Editing a minibinder against a phage tail protein

Our target is a phage tail protein from Methylococcaceae, or possibly one domain of it: MTASNQVTGRAKVNAGELGELATEKGATFTEGGDKRNEKPADNGRTYFSKETESPALSIKVLSLPGISEKKLRAIEGATVLFEADNGKRWMLVNAFTKTAKLNVADGAYDVEMSCEIVEEM

We start from this 69-residue minibinder: MTPEEAVKQISDDPEKQRDMLVLLKVLAKHKKNEKYAISTFKFFYGIDSPEQYELVVKIFKEFKEELKQ

This is the structural model for those sequences.
Amino acid sequence: MTASNQVTGRAKVNAGELGELATEKGATFTEGGDKRNEKPADNGRTYFSKETESPALSIKVLSLPGISEKKLRAIEGATVLFEADNGKRWMLVNAFTKTAKLNVADGAYDVEMSCEIVEEM
Amino acid sequence: MTPEEAVKQISDDPEKQRDMLVLLKVLAKHKKNEKYAISTFKFFYGIDSPEQYELVVKIFKEFKEELKQ
Repeated sequence: MTASNQVTGRAKVNAGELGELATEKGATFTEGGDKRNEKPADNGRTYFSKETESPALSIKVLSLPGISEKKLRAIEGATVLFEADNGKRWMLVNAFTKTAKLNVADGAYDVEMSCEIVEEM
Repeated sequence: MTPEEAVKQISDDPEKQRDMLVLLKVLAKHKKNEKYAISTFKFFYGIDSPEQYELVVKIFKEFKEELKQ
């Protein structure tokens, strides 16, 4: 894992026709953008490489009546407000599901989302 | 009336005022229609009266006009 800008917090998710997702605390968010990977060399210098990261939101969605893996996988155009534990807030617009998988032990779906627009509030 | 003036009639909390303006401006910037913008605002902040509805519409329209240029 190379994402040093990941934050933990809470997401409020408007999933359109599916409504508000009932999410657990402990969501994580990575704003994305360029990141640098440190590459130390034997000559005593440190070099960098760059990668571009997509925005990523990881949430746990409670398995309530009317929720299904298929419905979660179909989410597009969602709007999310994410509030980090440190009080910083981001708005995610045109959010969509990348993956959704039922975690039977938790009674919840592990949902990974990305989005087209990220704005810090 | 400016968006900054209008939002003060919706909320007394400066942090909420700022968040509300950012939300509406981002939605205007990314070409969301009025219906979407109002529904999104209502979802996150609520709309307590027809007067607030008109204020939210006004703010969104002002941002759309501003961003045309």

All structures and binding effects here are computed, and only experiments could confirm them.

We begin with D19→H and L27→H, in the binder's second helix. This variant's affinity is estimated to be close to that of the parent sequence, our best design so far. H19 trades a salt bridge with target R89 for a hydrogen bond and packing, which may compensate, while H27 only grazes target M91, where leucine packed. We keep neither edit.

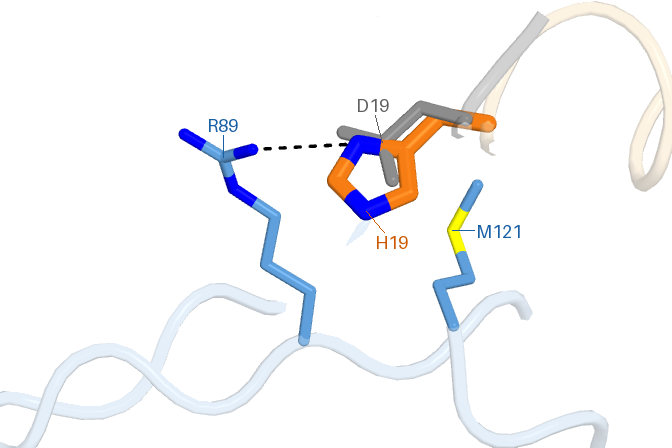
D19→H, with the old side chain gray, the new one orange, and target R89 and M121 blue. In every panel, a dashed line is a polar contact in that particular model; the text goes by what most predictions agree on, which may be fewer bonds.

Adding V26→T and F44→L should make binding weaker. In the parent sequence, V26 rests against target M91 and E119, and F44, in the third helix, covers target K12, T79, V80 and L81. The variant cannot be placed reliably, so lost nonpolar contact is only a plausible explanation.

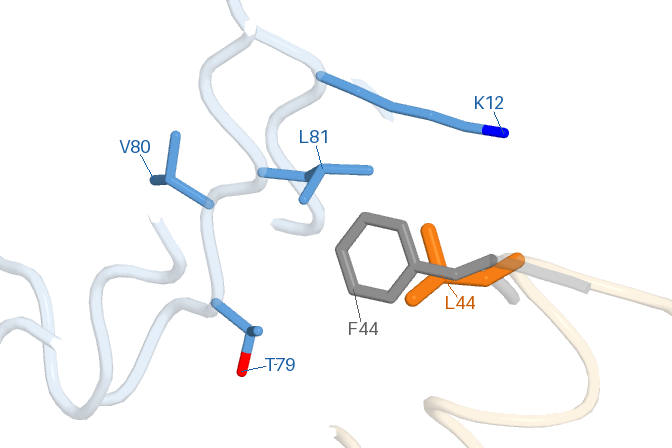
F44→L beside target K12, T79, V80 and L81.

Consider E15→P with R18→V, both in the second helix. Predicted affinity is lowered. The old residues form a salt bridge with target R89 and a hydrogen bond to the backbone of target M121. No clear binding mode emerges, but neither new side chain can make those bonds, and proline can disturb a helix.

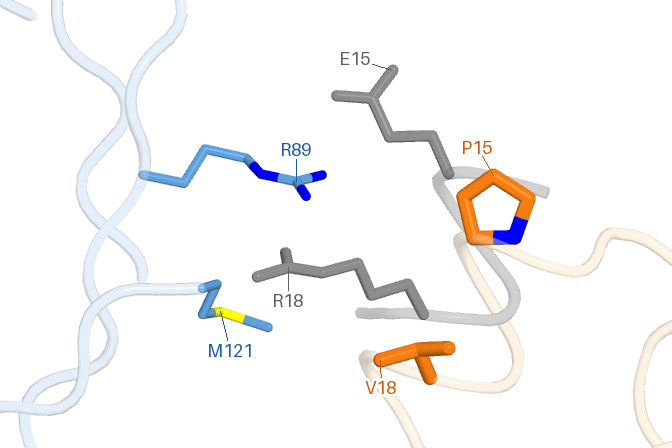
E15→P and R18→V near target R89 and M121.

With L23→Y and F44→Y, affinity is estimated to be far below that of the parent sequence. L23 normally sits against target M91, and F44 against the target's strands. Tyrosine's bulk and hydroxyl may fit poorly at either spot, though the modelled complex is too uncertain to say.

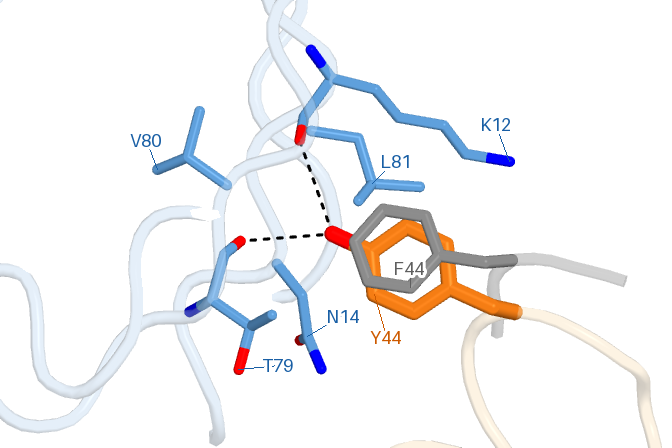
F44→Y among target K12, N14, T79, V80 and L81.

Introducing D19→E and F44→R should weaken binding. The binder shifts: E19 meets target L81 instead of pairing with target R89, and R44 lies against target N14 and T79, leaving most of phenylalanine's patch. Some contacts form elsewhere, but binder E15, R18 and K32 lose their polar links. We cannot separate the two edits' effects.

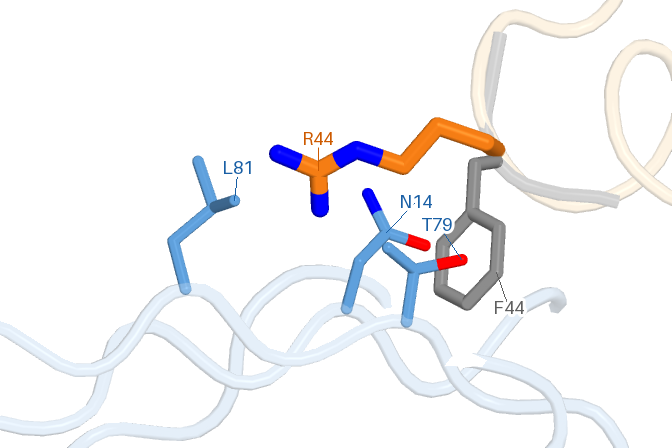
F44→R near target N14, T79 and L81, with the old binder overlaid on the new pose.

Take L27→I with F44→Y. Relative to the parent sequence, computed affinity is lowered. Isoleucine reshapes the side chain that meets target M91, and tyrosine adds a hydroxyl to the ring over target V80 and L81. Without a dependable placement, the cause stays open.

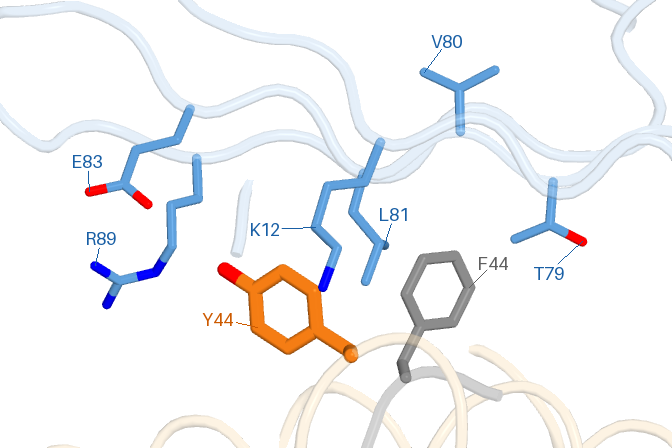
F44→Y with target K12, T79, V80, L81, E83 and R89.

The F44→I variant's affinity is estimated to be much lower than that of the parent sequence. Its contacts are unresolved, but this edit isolates position 44. Since isoleucine is also hydrophobic, we can infer that the target's strands favor phenylalanine's broad, flat shape.

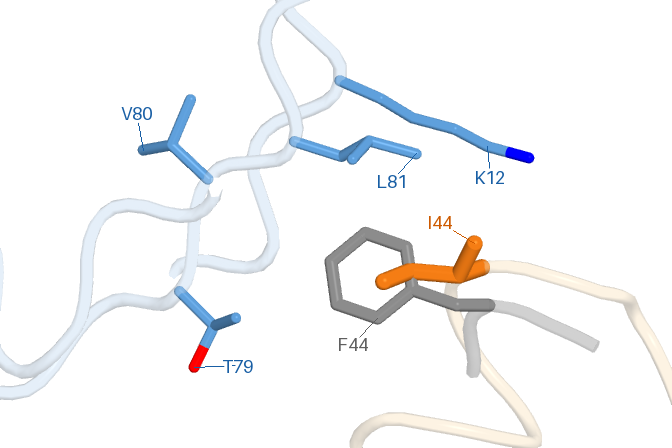
F44→I beside target K12, T79, V80 and L81.

Adding V26→Y should make binding much weaker. Valine fits against target M91 and E119, whereas the tyrosine variant finds no convincing position. Perhaps there is too little room for a large ring.

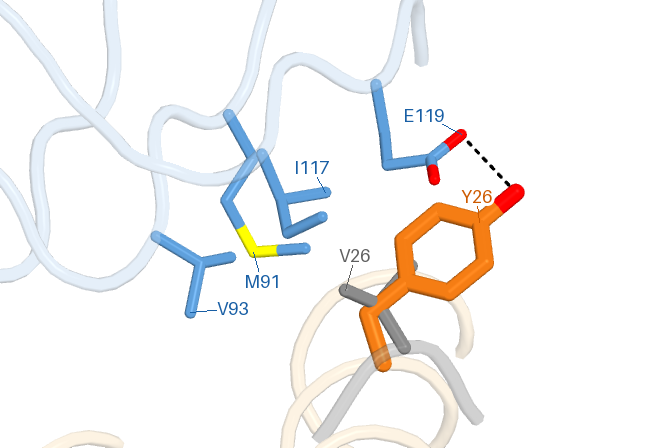
V26→Y near target M91, V93, I117 and E119.

Now consider V26→E with L27→N. Modelled affinity falls. E26 keeps valine's neighbors but brings a negative charge close to target E119, which loses its salt bridge with binder K29. N27 only brushes target T79 and M91. Repulsion and poorer packing may outweigh new contacts from binder H30 and T40.

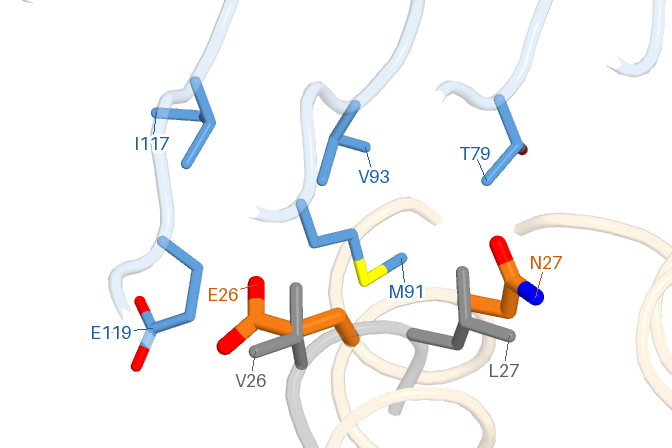
V26→E and L27→N with target T79, M91, V93, I117 and E119.

For L27→E alone, affinity is estimated to be lower than that of the parent sequence. Glutamate still touches target M91, but binder R18, K32 and Y36 lose hydrogen bonds, while binder K31 gains one. A charge beside that nonpolar methionine may unsettle the wider interface.

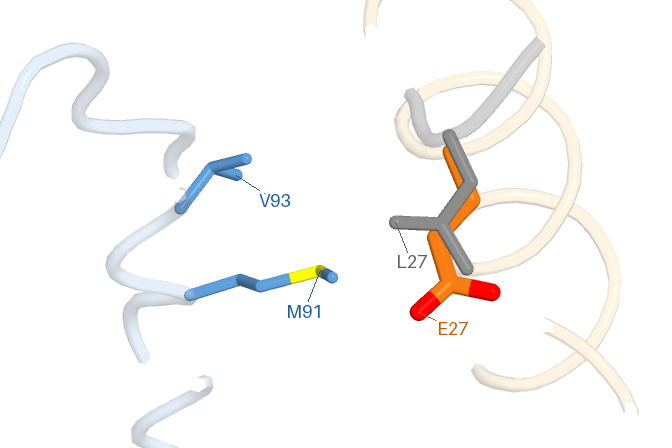
L27→E beside target M91 and V93.

Making the edit T40→S in the third helix should loosen binding. Threonine leans on target T79, and serine lacks its methyl group. That small contact may matter, although we have no trustworthy structure for the variant.

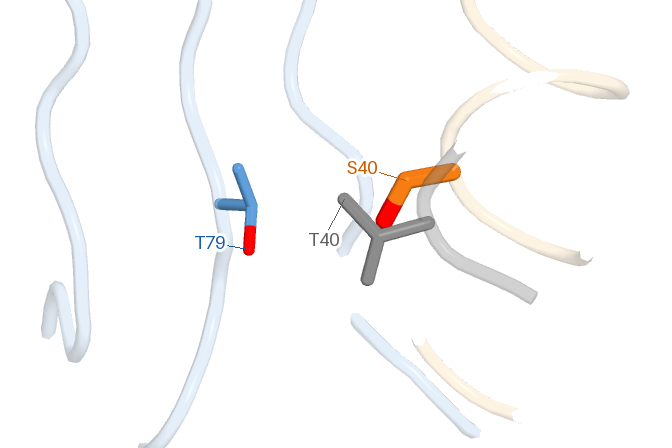
T40→S next to target T79.

Consider R18→Y with L23→Y. Predicted affinity drops sharply. These edits replace the arginine bonded to target M121 and the leucine against target M91, and the new arrangement is uncertain. Both variants containing L23→Y fare very poorly, which suggests crowding without isolating that edit.

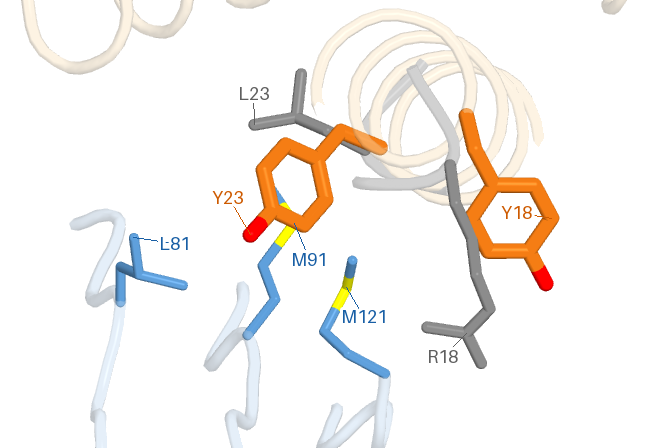
L23→Y and R18→Y with target L81, M91 and M121.

The variant with D19→N and F43→I has an estimated affinity higher than that of the parent sequence. N19 stays against target M121 but gives up the salt bridge to target R89. In the third helix, I43 keeps target N14 and E20 while releasing K12 and V13. Meanwhile, binder H30 reaches target V93, and binder Y36 gains contact with target N14 and a hydrogen bond to the target's T79 backbone. The binder may be seated better, though neither edit alone can take the credit. This becomes the parent sequence.

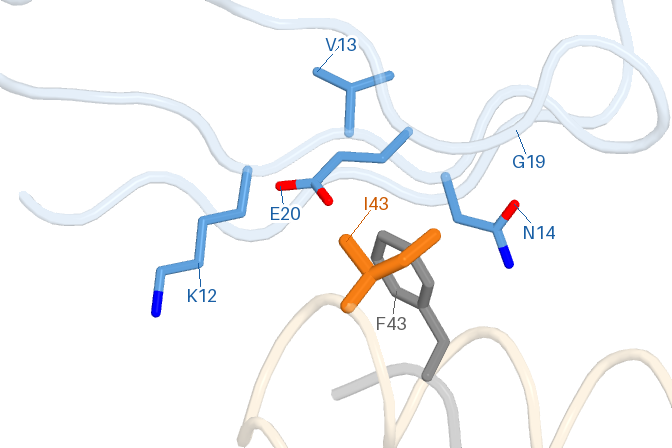
F43→I among target K12, V13, N14, G19 and E20.

Adding Y36→F and F44→M, both in the third helix, should make binding far weaker. F36 still rests on target N14 and T79, but without the hydroxyl, the hydrogen bonds to target G77 and T79 vanish. M44 keeps phenylalanine's partners except target V13. Either the lost bonds or the lost ring at 44 could be responsible.

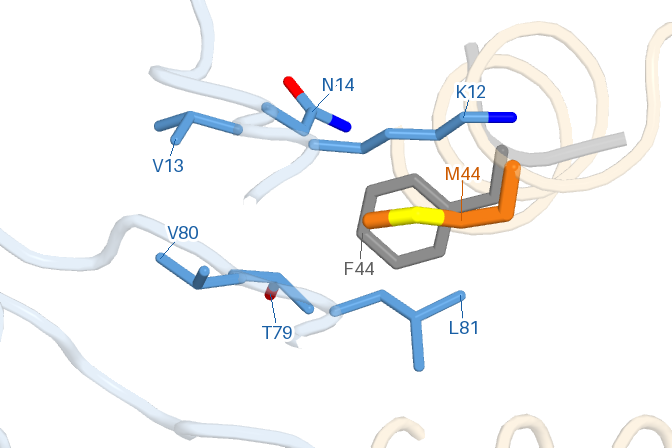
F44→M with target K12, V13, N14, T79, V80 and L81.

Take T40→I. Relative to the parent sequence, computed affinity is greatly lowered. In this background, threonine hydrogen-bonds to target N14. Isoleucine offers only packing against target N14 and T79, and binder Y36 loses its own packing on N14. This spot seems to need a small polar side chain.

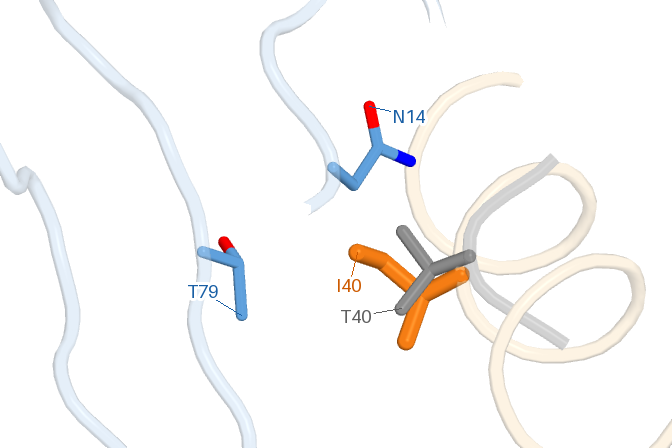
T40→I beside target N14 and T79.

The N19→E variant's affinity is estimated to be far higher than that of the parent sequence. Asparagine touches only target M121. Glutamate also lies against target L81 and R89 and forms a salt bridge with R89, while binder E15 loses its own. Its length apparently combines the original aspartate's charge pairing with more packing. We saw E19 fare poorly alongside F44→R, but there the binder shifted and this bridge was absent. We carry N19→E forward.

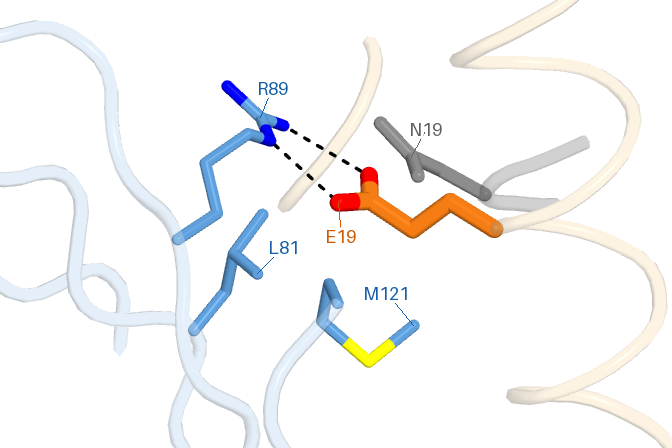
N19→E with target L81, R89 and M121.

Introducing V22→R and T40→I should make binding much weaker. In the second helix, R22 retains target M121, adding a salt bridge to target E119 and a hydrogen bond to the target's E120 backbone. But position 40 again loses its hydrogen bond to target N14, and binder Y36 also lets go of that residue. Given its effect alone, T40→I is the likely cause, leaving the value of V22→R unknown.

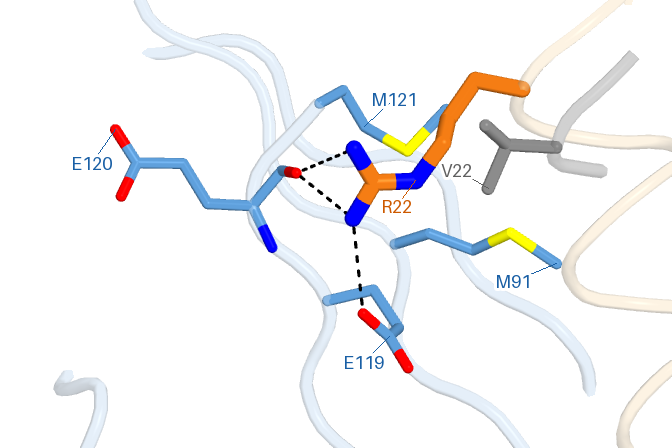
V22→R near target M91, E119, E120 and M121.

Our best design carries D19→E and F43→I relative to the start, and is predicted to bind far better, with a confidently modelled interface: MTPEEAVKQISDDPEKQREMLVLLKVLAKHKKNEKYAISTFKIFYGIDSPEQYELVVKIFKEFKEELKQ

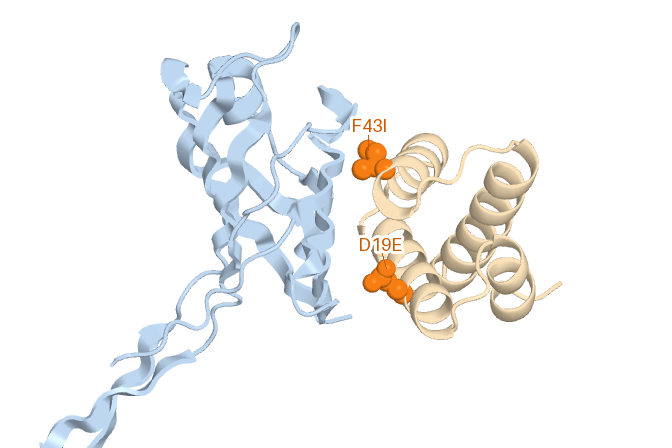
The whole final complex, with the target pale blue, the binder pale orange, and the changed side chains E19 and I43 as orange spheres.

So what does this target want? On the binder's second helix, the predictions favor glutamate at 19, long enough to reach target L81 while pairing with target R89. They also favor keeping the modest nonpolar side chains L23 and V26 against target M91. Binder R18 and V22 hold target M121, though neither is edited alone.

On the third helix, the predictions favor phenylalanine at 44, across the target's strands, and threonine at 40, hydrogen-bonded to target N14. Tyrosine at 36, for its hydrogen bonds, and isoleucine at 43 also look preferable, on the evidence of paired edits. The predictions argue against a large ring at 26, acidic residues at 26 or 27 near target M91 and E119, serine or isoleucine at 40, and giving up phenylalanine at 44.